Single swaps in a nanobody against a Pediococcus DUF2969 domain-containing protein

Target, the Pediococcus DUF2969 protein (possibly one domain of it): MSRKEKKFAIEVKETNNNGTTVNEVYVNQRMIGQISQVNDKNWVASNQSGEMRVKSIDEGIQWIIAEFNLHSL

Starting binder, a nanobody (VHH): EVQLVESGGGVVQPGRSLRLSCAASGFTISSYSMHWVRQAPGKGLEWIGNIFSGGSTLYNPSLKSLVTISRDDSTNTLYLQMNSLRAEDTAIYYCARFSLTGNEGWLDYWGKGTLVTVSS

The predicted pose of the binder on its target:
């Protein structure tokens, strides 16, 4: 059915994690996932359930948020 | 006025292929990340994959060899091609729009779903 869902507040923070720069994704100040660069063309987005190879930080952010949305329904 | 309408579901035999459609109205499909999600009887929602506004795609690793997502911008329609269908692919299949505005994001509009039954 076509319906509108409410959006959640998203923050993305760049941090160092064991000498590697990562982008952490938060919903309502709770970290739900992160994105790390593997090589020039590949990143890994991860959450508590698994990992997803992505081609940009933006793709990783979108996957993390979509996965969070699906598990919060 | 945003609407998403899935179609193309039905009863198919194992091993066959099926293409689902998602007709979008009230927005331009190529301006958003569009997702396919399914729900098998008695199960939770399972993400299948998406197509980003730039045209790149991302798939659930467990389904990657079996599915292909595409879109036709001229007809404002999203597609899901499914191959080598199995009984466990029986589910209601939904399309959904991802929206990220400022610091807020979500799968904000969903279709009503189309039922696919894979039966021997």
């Amino acid at each position: 059915m076509s319906r509108k869902e409410k959006k959640f507040a998203i923050e993305v923070k760049e941090t160092n994690n064991n000498g590697t720069t990562v982008n952490e994704v938060y919903v309502n100040q709770r970290m739900i996932g992160q994105i790390s660069q593997v090589n020039d063309k590949n990143w890994v987005a991860s959450n508590q359930s698994g990992e997803m190879r992505v081609k940009s930080i933006d793709e990783g952010i979108q996957w993390i948020i979509a996965e969070f949305n699906l598990h919060s329904l | 006025e945003v609407q998403l309408v899935e179609s193309g579901g039905g009863v198919v035999q194992p091993g066959r292929s099926l293409r689902l459609s998602c007709a979008a109205s009230g927005f331009t499909i190529s301006s958003y990340s569009m997702h396919w999600v399914r729900q098998a009887p008695g199960k939770g929602l399972e993400w299948i994959g998406n197509i980003f506004s730039g045209g790149s795609t991302l798939y659930n690793p467990s389904l990657k060899s079996l599915v292909t997502i595409s879109r036709d911008d001229s007809t404002n329609t999203l597609y899901l091609q499914m191959n080598s269908l199995r009984a466990e692919d029986t589910a209601i299949y939904y399309c959904a729009r991802f929206s990220l505005t400022g610091n807020e994001g979500w799968l904000d509009y969903w279709g009503k779903g189309t039922l696919v039954t894979v039966s021997s």

Residues are numbered sequentially along each chain, not by an antibody scheme. The site on the target combines a helical face (E59, Q62, W63, I65, A66, N69, L70), strand residues I10, M52 and V54, and a lysine-rich N-terminal stretch that includes K4, K6 and F8.

In the starting design, binder framework residues V37, L45, W47 and W110 gather around target L70. From CDR2, F52 and S56 meet target E59, while L58 lies against target M52, V54 and W63. CDR3 places F98 on the helix and runs along the target's N-terminal stretch, forming several backbone hydrogen bonds.

All structures and binding outcomes here are computed predictions, not measurements. Each mutant carries one swap in the binder and is compared with the baseline, the best design up to that point.

Mutant 1. L58M, in CDR2, is computed to be unfavorable. The leucine fits against a hydrophobic patch formed by target M52, V54 and W63. Methionine keeps M52 and W63 but loses V54, and the nearby hydrogen bond from binder S56 to target E59 also disappears. Both side chains are nonpolar, so leucine's branched shape probably makes the difference. The starting design remains the baseline.

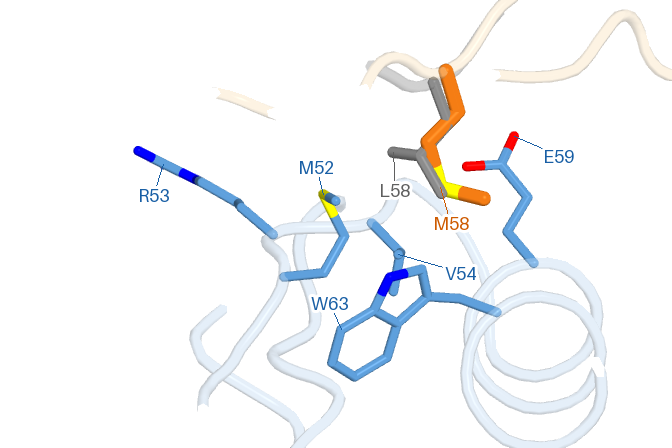
L58M beside target M52, V54, E59 and W63, with the old side chain in gray, the new one in orange and target residues in blue. In every panel, a dashed line is a polar contact in that particular model; a bond that most other predictions lack is treated as absent in the text.

Mutant 2. With D108Y, in CDR3, predicted affinity is much lower. The aspartate forms a main-chain hydrogen bond with the backbone of target E5, whereas the mutant cannot be placed reliably on the target. Tyrosine could in principle make the same bond, which points to its bulk or the lost negative charge as the cause.

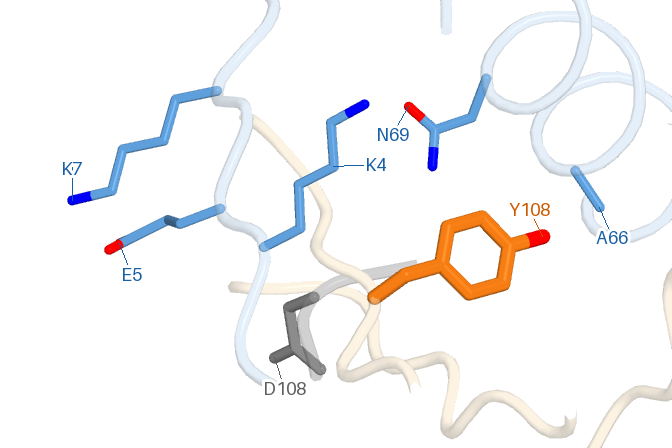
D108Y with target K4, E5, K7 and N69.

Mutant 3. L100F, in CDR3, leaves predicted affinity about the same. Leucine only grazes target I65, while the larger phenylalanine rests against both I65 and I10. Added hydrophobic contact does not necessarily improve a design, and the baseline keeps L100.

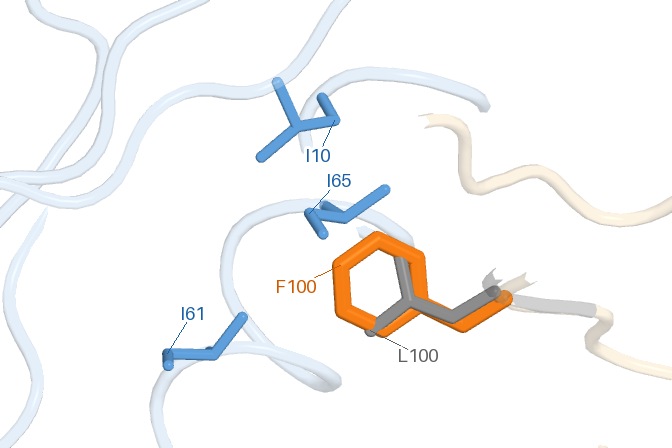
L100F near target I10, I61 and I65.

Mutant 4. H35D, in CDR1, is expected to hurt binding. Histidine and aspartate each make only marginal contact with target A66, so the contacts do not explain the result. One possibility is that a charged carboxylate is costly in a sheltered spot beside a nonpolar residue.

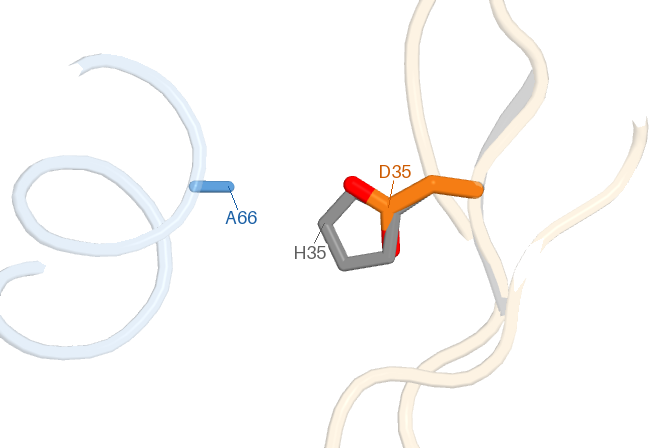
H35D and target A66.

Mutant 5. For S33N, also in CDR1, the predicted effect is positive. Serine hardly reaches target Q62, but the longer asparagine forms a hydrogen bond with it. A neutral amide can both donate and accept hydrogen bonds, making it a natural partner for glutamine, and this bond likely accounts for the gain. S33N joins the baseline.

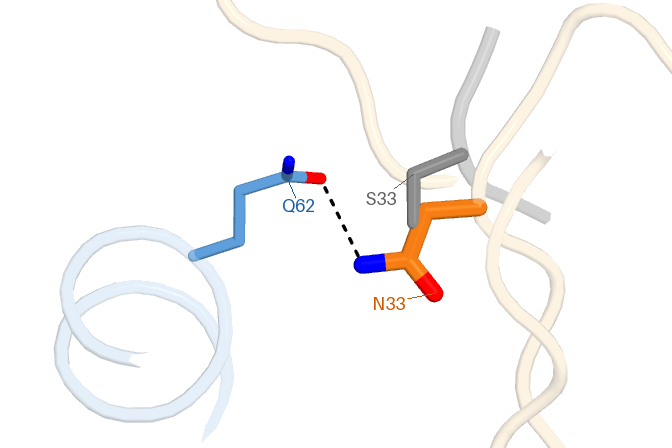
S33N and target Q62.

Mutant 6. W106P, in CDR3, makes the nanobody far less likely to bind, by the model. In the current baseline, the tryptophan lightly brushes target K4, K6, F8, I65 and N69. With proline, no dependable binding arrangement emerges. Proline removes the broad ring, restricts the backbone and lacks an amide hydrogen, so it may disturb the loop's shape as well as its contacts.

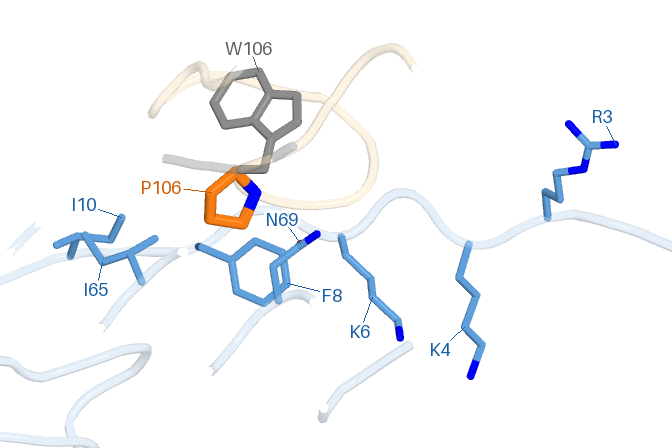
W106P among target K4, K6, F8, I65 and N69.

Mutant 7. F52Y, in CDR2, is computed to be roughly neutral. Tyrosine preserves the ring's packing against target E59 and Q62 and adds a hydrogen bond to the E59 backbone. Elsewhere, binder W106 settles against target K4. The new bond may merely repay the cost of taking the hydroxyl out of water. F52 stays.

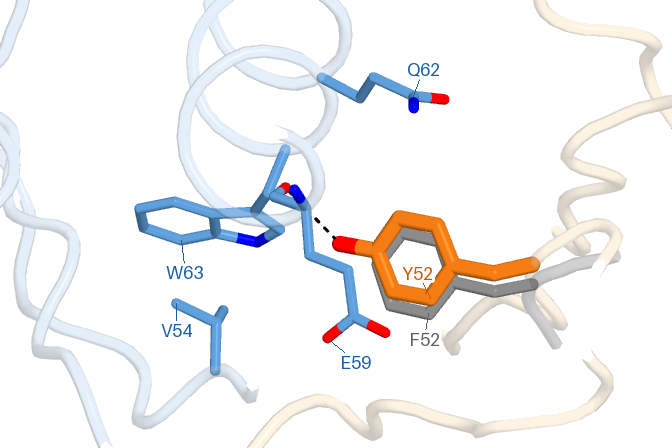
F52Y with target V54, E59, Q62 and W63.

Mutant 8. The predicted effect of D108L is strongly negative. In this baseline, the aspartate sits at the fringe of target R3 and K4, and the leucine mutant has no well-defined position on the target. A carboxylate can attract these basic residues without close packing, which may be why a nonpolar side chain of similar size cannot replace it.

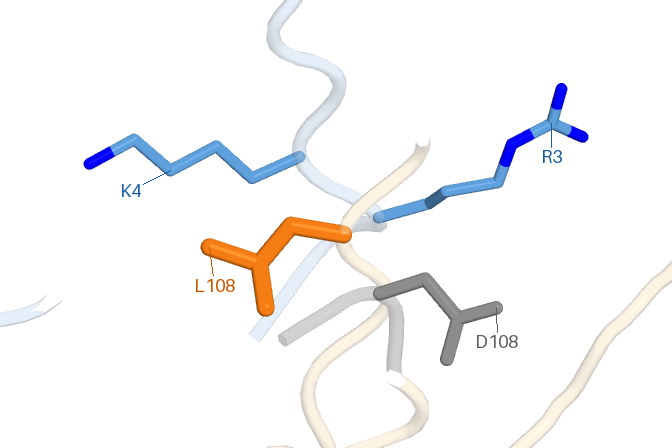
D108L near target R3 and K4.

Mutant 9. Predicted affinity is lower for F98M, in CDR3. Both phenylalanine and methionine lie against target Q62, I65 and A66, so the list of partners offers no explanation. A flat, rigid ring plausibly covers this part of the helix more snugly than a flexible chain does.

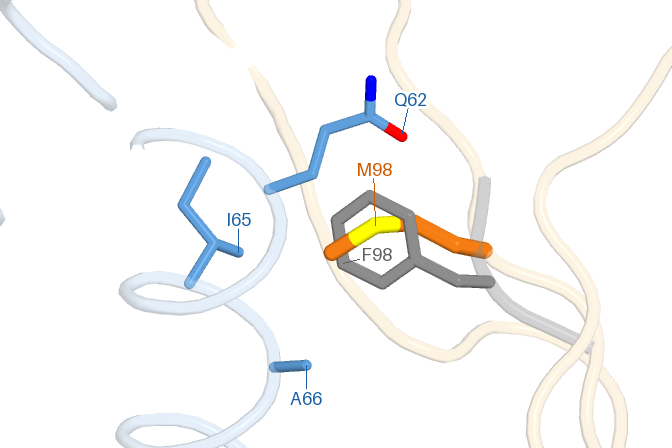
F98M with target Q62, I65 and A66.

Mutant 10. N103V, in CDR3, is expected to help binding. The asparagine's backbone is hydrogen-bonded to that of target I10, yet valine has no persistent contact with the target. The contacts therefore do not account for the gain, although a β-branched residue might favor a loop shape that suits its neighbors. The swap is carried forward, making the baseline S33N/N103V.

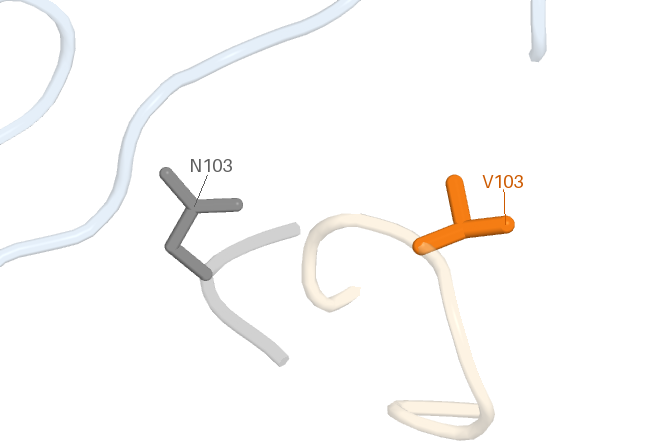
N103V, with the old binder laid onto the new pose and no target residue near enough to draw.

Mutant 11. F98I is computed to be highly unfavorable. Phenylalanine spans target Q62, I65 and A66, while the isoleucine mutant yields no trustworthy complex. Isoleucine is shorter and branches next to the backbone, suggesting that this position needs reach and shape as well as hydrophobicity.

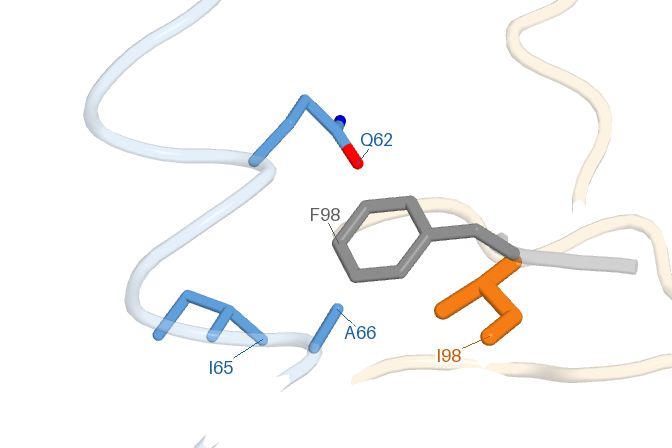
F98I with target Q62, I65 and A66.

Mutant 12. With F52K, predicted affinity is far lower. Lysine still touches target E59 but gives up Q62. The binder also loses its S56 hydrogen bond to target E59, its L58 contact with target W63 and its F98 contact with target A66. New contacts from binder L4, V103 and W106 to target S2, I10 and K7, respectively, do not compensate. Although a positive charge looks suited to a glutamate, the ring seems more useful for seating the binder on the helix.

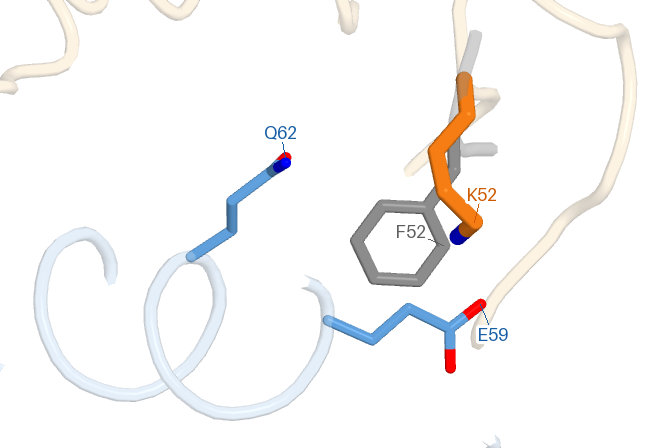
F52K beside target E59 and Q62.

Mutant 13. D108A is expected to hurt binding severely. The aspartate now only skims target K4, yet trimming it to alanine leaves the binder's placement uncertain. Excess bulk cannot be the problem with so small a residue. Loss of the carboxylate is an explanation that also fits tyrosine and leucine.

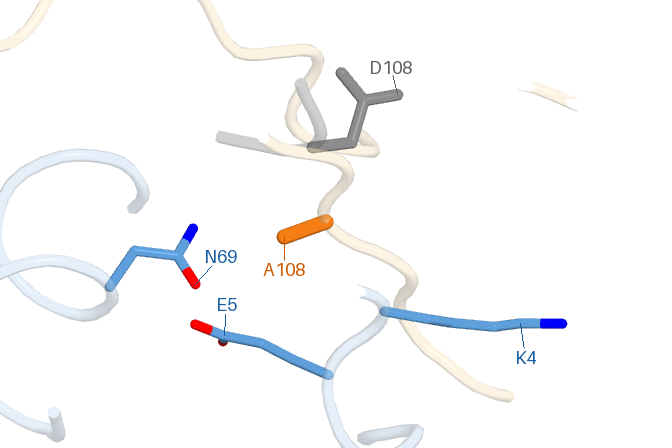
D108A with target K4, E5 and N69.

Mutant 14. N33E is much less likely to bind, by the model. Asparagine supplies a hydrogen bond to target Q62, and with glutamate the complex is no longer predicted with confidence. Glutamate may be too long for the gap, and its charge may be repelled by target E59, one helical turn from Q62. N33 is retained.

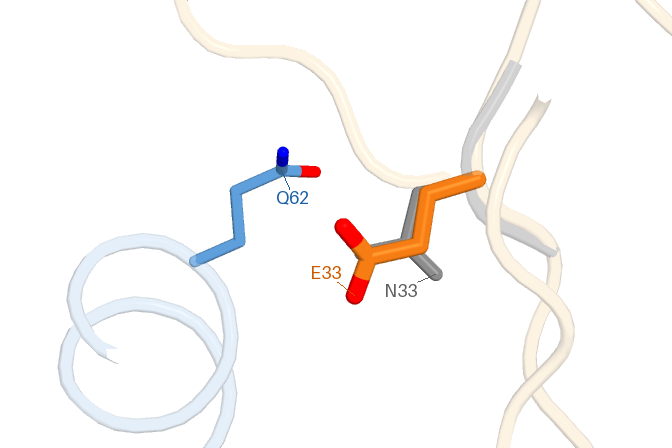
N33E and target Q62, with the mutant laid onto the earlier design's pose.

Mutant 15. L58V has a large negative predicted effect. Of leucine's target partners M52, V54 and W63, the shorter valine reaches only M52. Together with the milder loss for methionine, which still reaches W63, this suggests that the side chain needs to cover the whole patch.

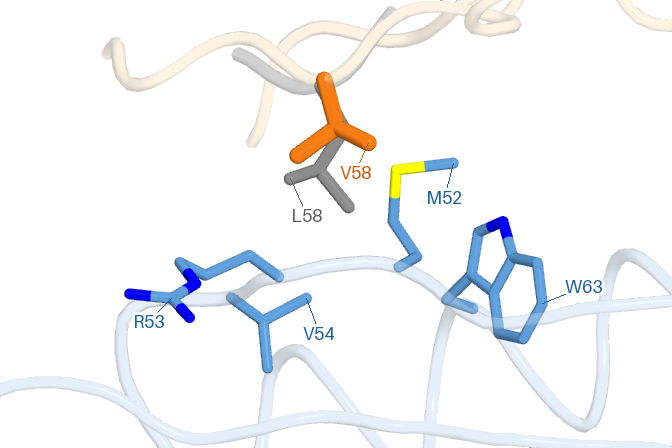
L58V with target M52, V54 and W63.

Mutant 16. D108Q is computed to be very unfavorable. The aspartate has just a glancing contact with target K4, but the glutamine mutant finds no convincing fit. Polarity alone appears insufficient. The carboxylate may matter for attraction to the basic N-terminal stretch or for the shape of CDR3, and the contacts do not distinguish these roles.

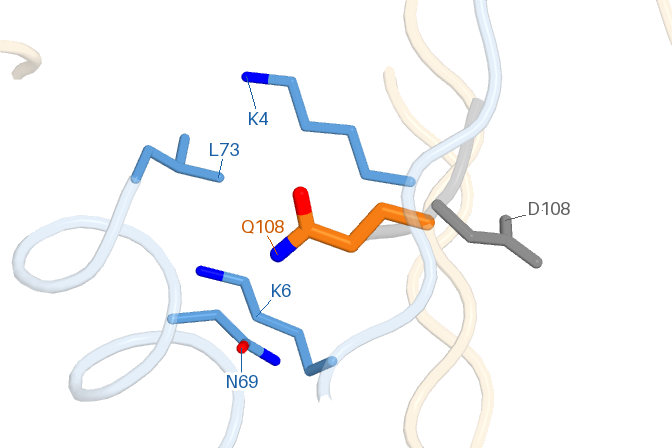
D108Q with target K4, K6, N69 and L73.

Mutant 17. Predicted affinity is sharply lower with F98Y. The phenylalanine's seat on target Q62, I65 and A66 gives way to an unresolved binding mode. Tyrosine adds only a hydroxyl, which may lack room or a hydrogen-bond partner here. The same addition is tolerated at binder position 52, showing how much the surroundings matter.

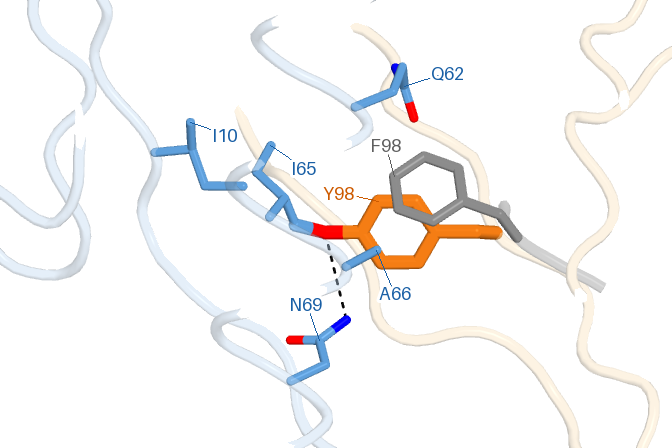
F98Y among target I10, Q62, I65, A66 and N69.

Mutant 18. F52H is expected to hurt binding greatly. Phenylalanine leans on target E59 and Q62, whereas the histidine mutant has no reliable docked structure. Histidine is aromatic, but its smaller, more polar ring probably cannot supply the packing surface that phenylalanine and tyrosine share.

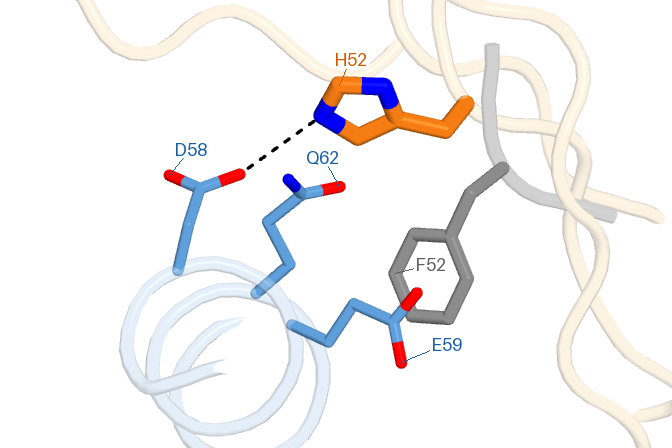
F52H near target D58, E59 and Q62.

Mutant 19. For F98W, the predicted effect is strongly negative. Tryptophan keeps contact with target Q62, I65 and A66, but the binder shifts. Binder H35 and N50 now engage target Q62, and binder V103 meets target D58. Meanwhile, binder S56 loses its hydrogen bond to target E59, and binder L58 leaves target W63. The larger ring appears to fit only by displacing CDR2.

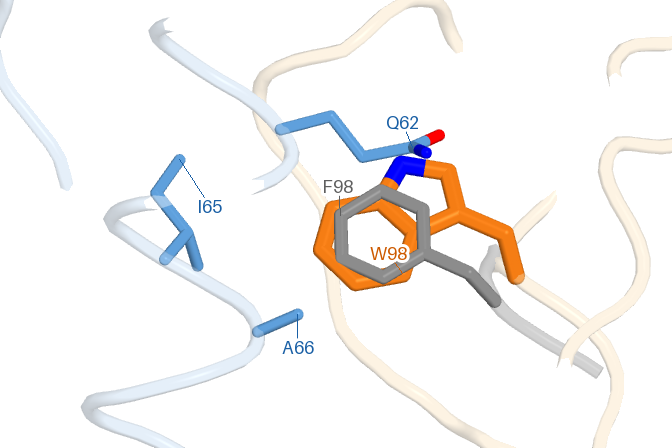
F98W with target Q62, I65 and A66.

The best design overall is S33N/N103V. Its predicted affinity is much higher than that of the starting nanobody, and its interface is modelled with confidence.

Final sequence: EVQLVESGGGVVQPGRSLRLSCAASGFTISSYNMHWVRQAPGKGLEWIGNIFSGGSTLYNPSLKSLVTISRDDSTNTLYLQMNSLRAEDTAIYYCARFSLTGVEGWLDYWGKGTLVTVSS

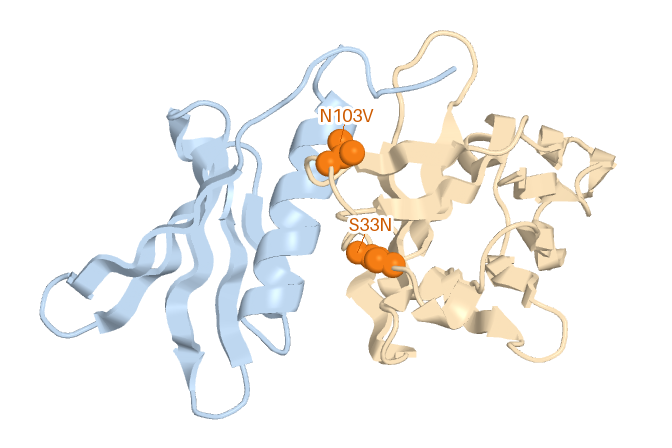
The whole final complex, with the target in pale blue, the binder in pale orange and the side chains changed by S33N/N103V as orange spheres.

The predictions favor a binder that fits closely against the target's helix and the adjoining strand. Binder position 98 prefers phenylalanine over target Q62, I65 and A66. Position 52 takes a six-membered aromatic ring, phenylalanine or tyrosine, against target E59 and Q62. Leucine at 58 covers target M52, V54 and W63, and asparagine at 33 offers a neutral hydrogen-bond partner to target Q62. The final model also has binder S56 bonded to target E59, and binder V37, W47, L107 and W110 around target L70, although no swap tests these positions.

In CDR3, the predictions also favor valine at 103, tryptophan at 106 (against target F8 and N69) and aspartate at 108, even though 103 and 108 make little direct contact. They argue against removing the charge at 108, placing proline at 106, introducing acids at 33 or 35, shortening or unbranching 58, using lysine or histidine at 52, and replacing or enlarging the ring at 98. Extra contacts, as at 52 and 100, bring no computed gain by themselves, so matching side-chain shape and polarity to the site appears to count for more.